# Side-chain requirements of a nanobody against a bacterial phosphatase-domain protein

The target is a tyrosine-specific protein phosphatase domain-containing protein from Actinomycetota. Its binding site combines helical surfaces with neighbouring loops and part of a strand.

Target sequence: MNNAHLEAPTYEVYYPTTLWSEILPGLWQGGTEDFDVVRYGNGNSGVTKKDFDFVATLYASANPVDWFVHEMRFGFYDHDMNDFEVEALRDIVRITHSQWKSGNRVLVRCQAGLNRSGLVMALVLIREGYTAADAIQLIRSQRGNAALCNSTFERWLLQTDVECWRN

Starting nanobody: QVQLVETGGGLVQPGGSLRLSCTASGFTISSYILTWYRQAPGKQRELVAVIGSSGGPPNYTDSVRGRFTISRDNTKNMVYLQMNSLKPEDTAVYYCNVAGSNSWGQGTQVTVSS

Modelled complex:
């Protein structure tokens, strides 16, 4: 021991040093490289079948993944939750969880790989049977304590009816 | 002193079983998510199993699913890995840890060979 999760926290924020972090075996959370966005036009996708079988992309500017990788794309704001965004999340969480449970290597990504990807990842973990608190703890343990620093997302996760995500 | 100590490794024939134990001292495991990793020679450390703080859903890497079982005993401050139907590719040093920790113990060697 002597990790940040075993001692009293400081007010220092630790950012991830890698693009993608493994949260559970085969289930990854991450960001998008600055050059892997549609505005550059030469879409050498940074995400290929070498790395993942399925990707949930929550950042609209990210380049599409390579041809042979299954991708579900749904962009949303790193701000507040609203009813329309919540309802759209149900499908992406269900499909992402199903892909992972079938034995596929799964990435949930946004721009920085912290808040939007953390929200969706937490809901996937809740669907797997984790409590919201355990899901948040696991994500922060594996990705760094900057993950889910959006307090609106954290509060919302701690208050959501977990059974709604497990159907 | 905060410490996690792995025991129970050894030499075993293919198809055999081992039970690894991890004893925590200097802190209480009850609120922590616990993991087993393994590292084969020349390879990167691989996440093998995860168990939640309430004893909730364990998760495993595909190559061990159905053969390995992670469990915890909060009253004894211990975490376990039951390894059945062992294969030569399971040969590695096994480490337990709190999720997210970069502080590693000595590990315990598991060798599967005929």
């Amino acid at each position: 021991m002597n990790n940040a999760h075993l001692e009293a926290p400081t007010y220092e924020v630790y950012y991830p040093t890698t693009l993608w972090s493994e949260i559970l075996p085969g289930l990854w959370q991450g960001g998008t490289e600055d050059f892997d966005v549609v505005r550059y036009g030469n879409g050498n996708s940074g995400v290929t079948k070498k790395d993942f079988d399925f990707v949930a992309t929550l950042y609209a500017s990210a380049n599409p993944v390579d041809w042979f990788v299954h991708e579900m794309r749904f962009g949303f704001y790193d701000h507040d939750m609203n009813d329309f965004e919540v309802e759209a999340l149900r499908d992406i969480v269900r499909i992402t969880h199903s892909q992972w449970k079938s034995g596929n290597r799964v990435l949930v990504r946004c721009q920085a790989g912290l808040n939007r990807s953390g929200l969706v990842m937490a809901l996937v973990l809740i669907r797997e049977g984790y409590t919201a608190a355990d899901a948040i703890q696991l994500i922060r343990s594996q990705r760094g304590n900057a993950a889910l620093c959006n307090s609106t997302f954290e509060r919302w996760l701690l208050q959501t009816d977990v059974e709604c995500w497990r159907n | 002193q905060v410490q996690l100590v792995e025991t129970g490794g050894g030499l075993v024939q293919p198809g055999g079983s081992l039970r690894l134990s991890c004893t925590a001292s200097g802190f209480t495991i009850s609120s922590y998510i616990l993991t087993w990793y393994r590292q084969a020679p020349g390879k990167q450390r691989e996440l093998v199993a995860v168990i939640g703080s309430s004893g909730g859903p364990p998760n495993y890497t595909d190559s061990v699913r159905g053969r390995f079982t992670i469990s915890r005993d909060n009253t004894k401050n211990m975490v376990y890995l039951q390894m059945n139907s062992l294969k030569p590719e399971d040969t590695a040093v096994y480490y337990c840890n709190v999720a997210g920790s970069n502080s590693w113990g000595q590990g315990t060697q598991v060798t599967v060979s005929s």

All structures and outcomes here are computed, and none is measured. Numbering is sequential along each chain, with no antibody scheme. Each candidate makes its swaps in the current lead, the best binder so far.

## 1. Met32 and Met57

The model says that methionines in place of Tyr32 and Pro57 weaken the interface. Met57, in CDR2, keeps proline's packing against target Glu128, Gly129 and Tyr130, while Met32, in CDR1, loses a faint contact with target Leu6. The binder shifts and gains contacts elsewhere, so the decline has no clear explanation.

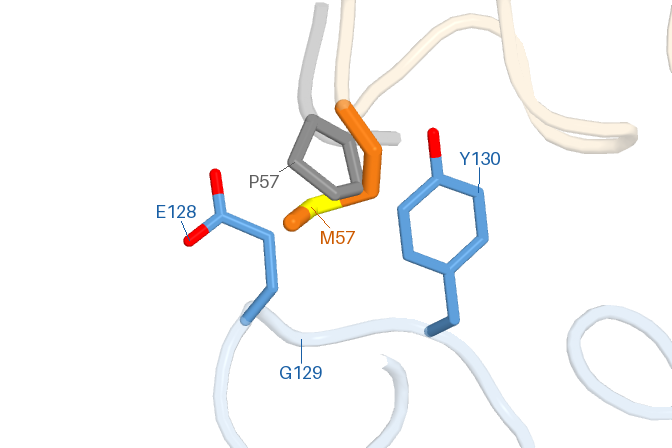
Methionine (new, orange) in place of Pro57 (old, gray), with target Glu128, Gly129 and Tyr130 (blue). Only one of the repeated predictions is pictured each time, with dashes for its possible hydrogen bonds; a bond that most other predictions lack is treated as absent in the text.

## 2. Asp28 and Asn32

Per the model, aspartate in place of Thr28 and asparagine in place of Tyr32 move binding neither appreciably up nor down. Position 28 has no lasting partner before or after, and position 32 still only grazes target Gln137. Both appear peripheral, and the starting design remains the current lead.

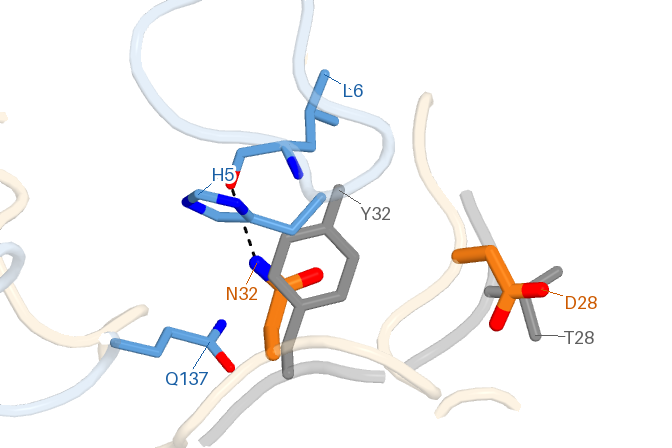
The swaps to Asp28 and Asn32, with target His5, Leu6 and Gln137.

## 3. Tyr53 and Tyr59

With tyrosines in place of Ser53 and Asn59, predicted binding falls. These CDR2 positions lose their side-chain hydrogen bonds to target Asp134 and Tyr130 respectively, although Tyr53 bonds to Asp134 through backbone. The rings add packing, but the binder moves, separating its Val50 from target Leu24 and bringing its Arg65 near the similarly charged target Lys101.

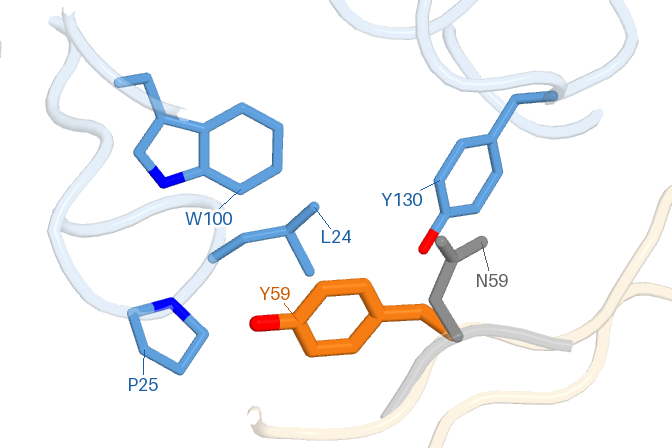
Tyrosine in place of Asn59, with target Leu24, Pro25, Trp100 and Tyr130 and the old binder superposed on the new pose.

## 4. Phe32 and Glu59

In the model, phenylalanine in place of Tyr32 and glutamate in place of Asn59 greatly weaken the interface. No reliable arrangement of the complex emerges. Asn59 lies against target Leu24 and Trp100 while bonding to Tyr130, a setting that probably suits a neutral amide better than a charge.

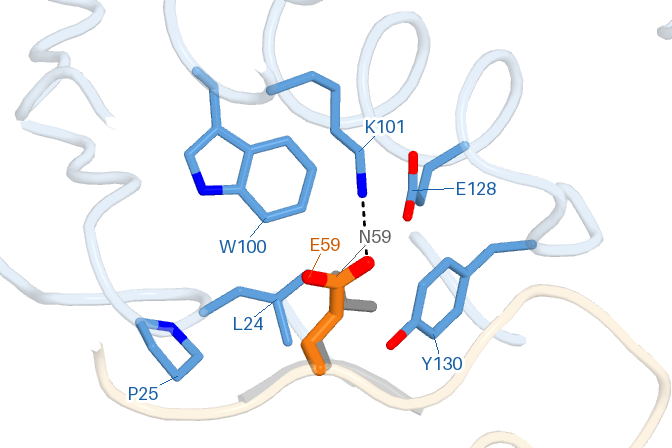
Glutamate in place of Asn59, with target Leu24, Trp100, Glu128 and Tyr130.

## 5. Gln32 and Glu53

Glutamine in place of Tyr32 and glutamate in place of Ser53 move computed binding downward. Position 32 remains marginal. Position 53 exchanges a hydrogen bond to target Asp134 for a negative charge beside it, making repulsion the likely cause.

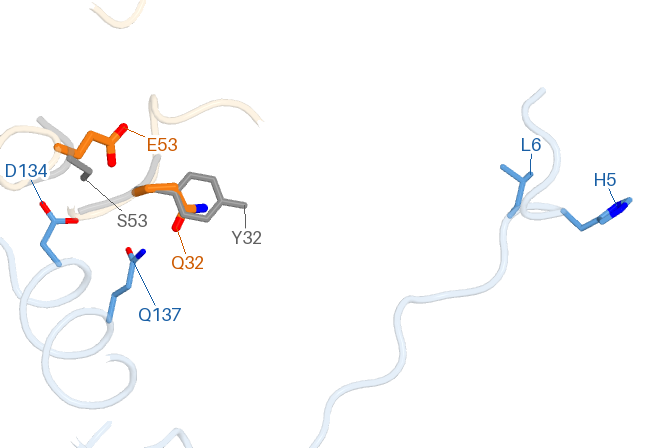
The swaps to Gln32 and Glu53, with target His5, Leu6, Asp134 and Gln137.

## 6. Arg57 and Gln100

With arginine in place of Pro57 and glutamine in place of Gly100, predicted binding stays roughly level. Arg57 retains the backbone bond to target Tyr130 and hydrogen-bonds to the backbone of Glu128. In CDR3, Gln100 trades glycine's backbone bond to target Gln142 for packing against Gln137. Gains and losses may cancel, and neither swap is kept.

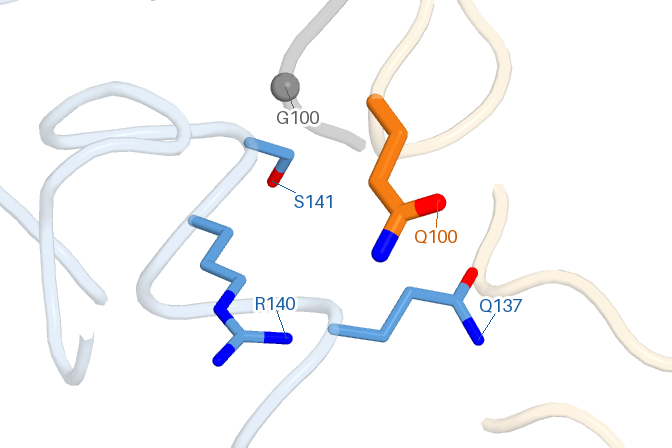
Glutamine in place of Gly100, with target Gln137, Arg140 and Ser141 and the old binder superposed on the new pose.

## 7. Asp59 and Tyr103

The model says that aspartate in place of Asn59 and tyrosine in place of Ser103 sharply weaken the interface. The binder can no longer be placed with confidence. Since Ser103 has no stable contact to lose, suspicion falls on Asp59, which keeps asparagine's shape but adds charge and lacks its hydrogen-bond donor.

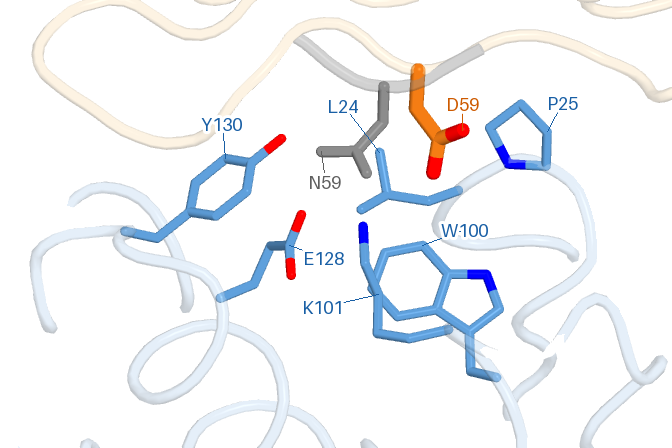
Aspartate in place of Asn59, with target Leu24, Trp100, Glu128 and Tyr130.

## 8. Leu99 and Ser102

Per the model, leucine in place of Ala99 and serine in place of Asn102 move binding strongly upward. Where alanine offers a backbone bond to target Ser141, leucine rests against Gln137, Leu138 and Ser141 on the target helix. The binder shifts, and its Asn59 gains a hydrogen bond to target Glu128.

Position 102 stays uninvolved, so the added nonpolar packing from CDR3 is the likelier cause, though it is not tested alone. This candidate becomes the current lead.

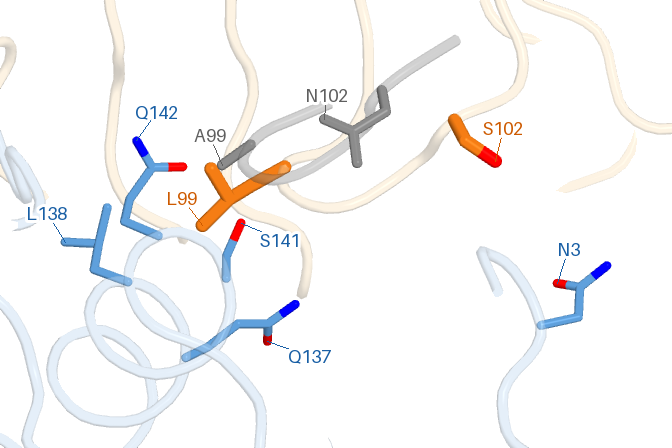
The swaps to Leu99 and Ser102, with target Gln137, Leu138, Ser141 and Gln142.

## 9. Ile31 and Ser56

With isoleucine in place of Ser31 and serine in place of Gly56, predicted binding falls steeply. Neither position engages the target steadily in the current lead. Ile31 now brushes target Gln137, and Ser56 hydrogen-bonds to target Asp134 and the Thr131 backbone. However, the binder moves and its Asn59 loses the bond to target Tyr130, suggesting that the new contacts displace a better arrangement.

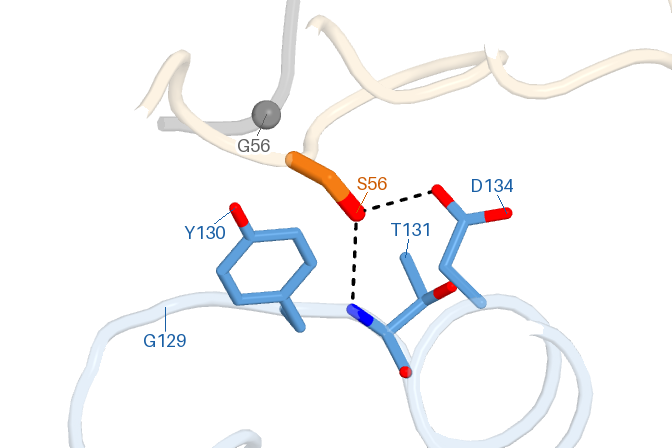
Serine in place of Gly56, with target Gly129, Tyr130, Thr131 and Asp134.

## 10. Val58 and His99

Valine in place of Pro58 and histidine in place of Leu99 greatly weaken the modelled interface. Val58 loses a light contact with target Tyr130. His99 only skims target Ser141, perhaps because a flat, polar ring cannot reproduce leucine's fit along the helix. Despite new hydrogen bonds elsewhere, the shifted binder also loses Asn59's packing against target Trp100.

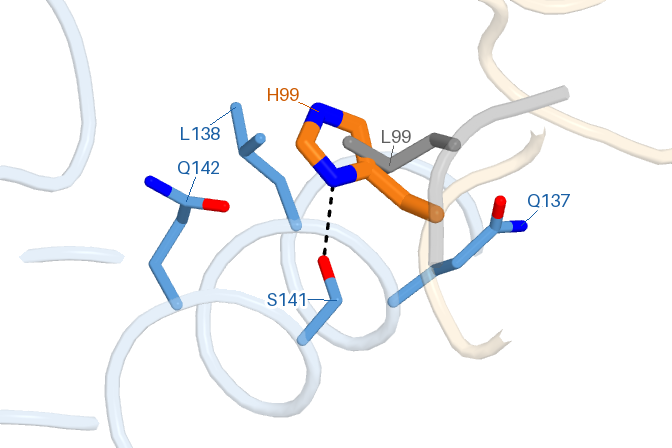
Histidine in place of Leu99, with target Gln137, Leu138, Ser141 and Gln142.

## 11. Ile53 and Thr101

Isoleucine in place of Ser53 and threonine in place of Ser101 move computed binding far below the current lead. No dependable complex results. Ser101 has no regular partner, whereas Ser53 holds target Asp134 through both backbone and side chain, so replacing that hydroxyl with nonpolar bulk is the more plausible cause.

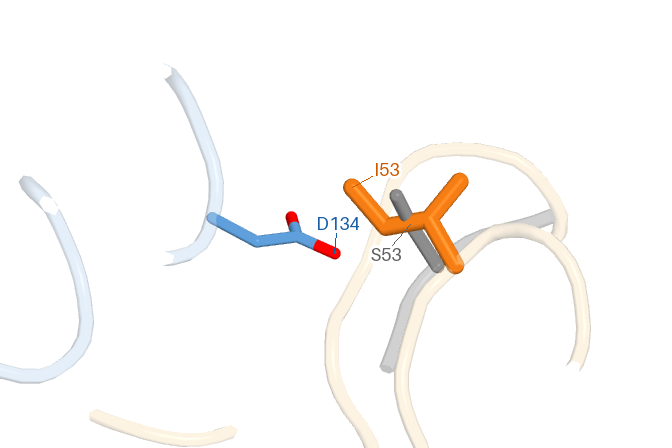
Isoleucine in place of Ser53, with target Asp134 and the variant superposed on the earlier pose.

## 12. Ile59 and Gln101

With isoleucine in place of Asn59 and glutamine in place of Ser101, predicted binding drops sharply. The binder's placement becomes uncertain. Isoleucine could in principle pack against target Leu24 and Trp100, but it cannot replace the amide's hydrogen bonds to Glu128 and Tyr130.

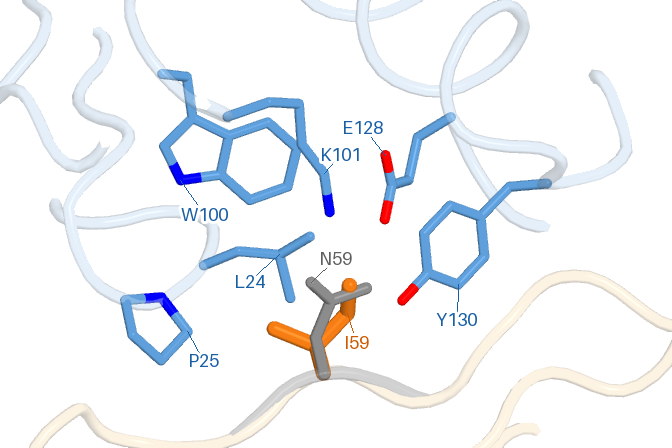
Isoleucine in place of Asn59, superposed on the earlier pose, with target Leu24, Trp100, Glu128 and Tyr130.

## 13. Asp53 and Val57

The model says that aspartate in place of Ser53 and valine in place of Pro57 severely weaken the interface. There is no trustworthy geometry to inspect. Repulsion between Asp53 and target Asp134 would agree with candidate 5, although losing proline's fit against the target loop may contribute.

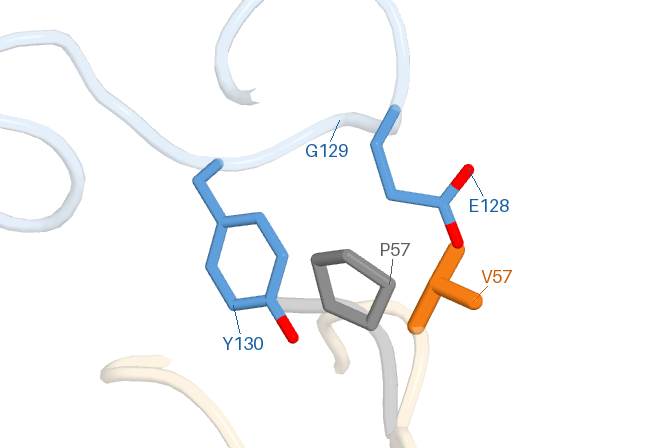
Valine in place of Pro57, superposed on the earlier pose, with target Glu128, Gly129 and Tyr130.

## 14. Trp32 and Leu100

Per the model, tryptophan in place of Tyr32 and leucine in place of Gly100 move binding steeply downward. Trp32 reaches target Pro9 from a previously unengaged position, and Leu100 presses against target Ser141, which glycine only grazes. The binder shifts, but these added contacts do not explain the loss.

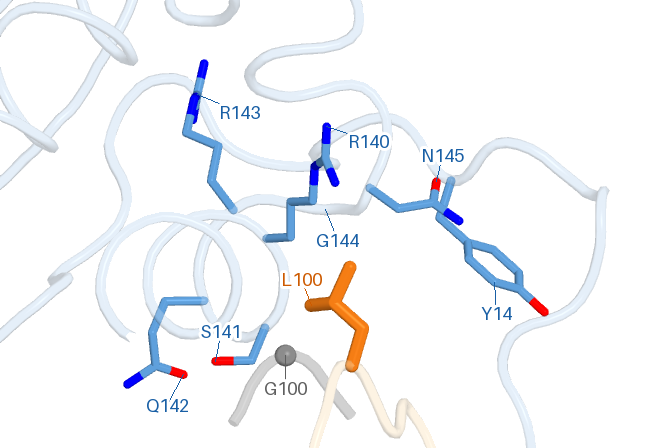
Leucine in place of Gly100, with target Arg140, Ser141 and Gln142 and the old binder superposed on the new pose.

## 15. Glu53 and Ala59

With glutamate in place of Ser53 and alanine in place of Asn59, predicted binding falls heavily. The model finds no convincing placement. Both swaps probably contribute, since glutamate would bring like charge toward target Asp134, and alanine has no amide to offer target Glu128 and Tyr130.

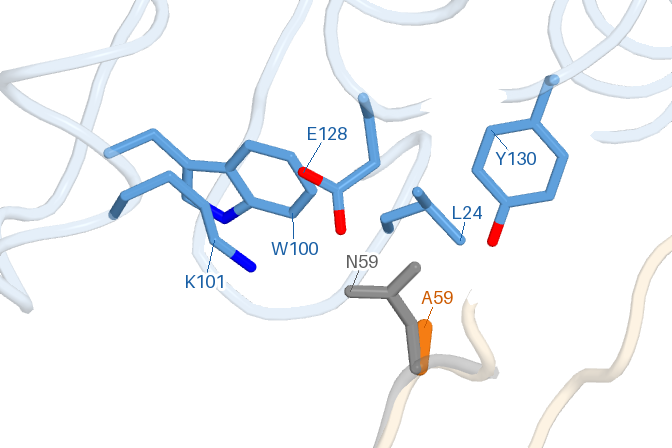
Alanine in place of Asn59, superposed on the earlier pose, with target Leu24, Trp100, Glu128 and Tyr130.

## 16. Val33 and Thr58

The model says that valine in place of Ile33 and threonine in place of Pro58 strengthen the interface. The smaller Val33, in CDR1, gives up target Leu138 but stays against Asp134 and Gln137, adding a backbone bond to the latter. Thr58 only lightly meets target Glu128 and Tyr130.

Elsewhere, binder Leu99 gains a backbone bond to target Gln137, and binder Asn59 packs against target Tyr130, which loses its backbone bond with binder Pro57. Valine may let the binder settle closer to the helix, though the swaps cannot be separated. Both are kept.

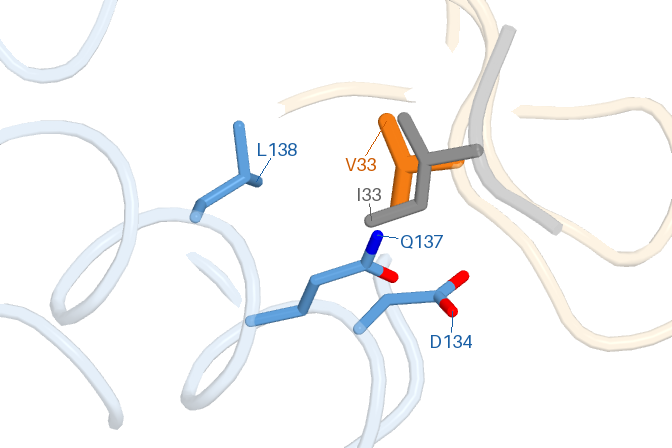
Valine in place of Ile33, with target Asp134, Gln137 and Leu138.

## What the target favors

Candidate 16 is the best design overall. It carries Val33, Thr58, Leu99 and Ser102, and is predicted to bind far better than the start, through a confidently modelled interface.

Final sequence: QVQLVETGGGLVQPGGSLRLSCTASGFTISSYVLTWYRQAPGKQRELVAVIGSSGGPTNYTDSVRGRFTISRDNTKNMVYLQMNSLKPEDTAVYYCNVLGSSSWGQGTQVTVSS

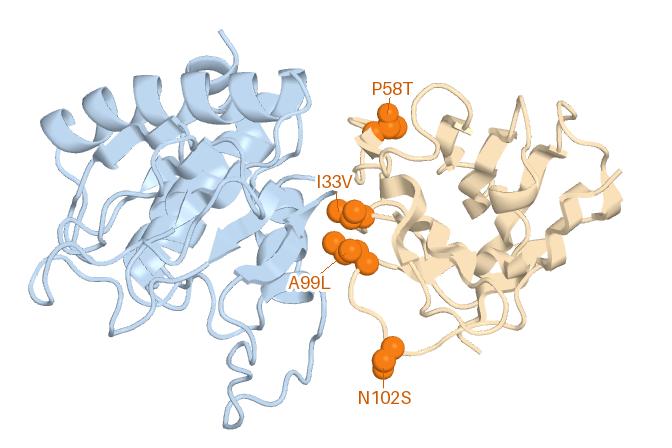
The final complex, with the target pale blue, the binder pale orange and side chains that differ from the start as orange spheres.

Because the swaps come in pairs, preferences at single positions are inferences. Along the target helix, the predictions favor a small hydroxyl at binder position 53 to bond with Asp134, a compact valine at 33, and an aliphatic leucine at 99 to cover Gln137, Leu138 and Ser141. On the adjoining surface they favor a neutral asparagine at binder position 59, which packs against target Leu24 and Trp100 while bonding to Glu128 and Tyr130. Binder Leu47, Val50 and Pro57 supply supporting packing, with arginine apparently tolerated at 57.

The predictions disfavor acidic, aromatic or purely nonpolar replacements at binder positions 53 and 59, histidine at 99, and extra peripheral contacts that come at the expense of the central hydrogen bonds.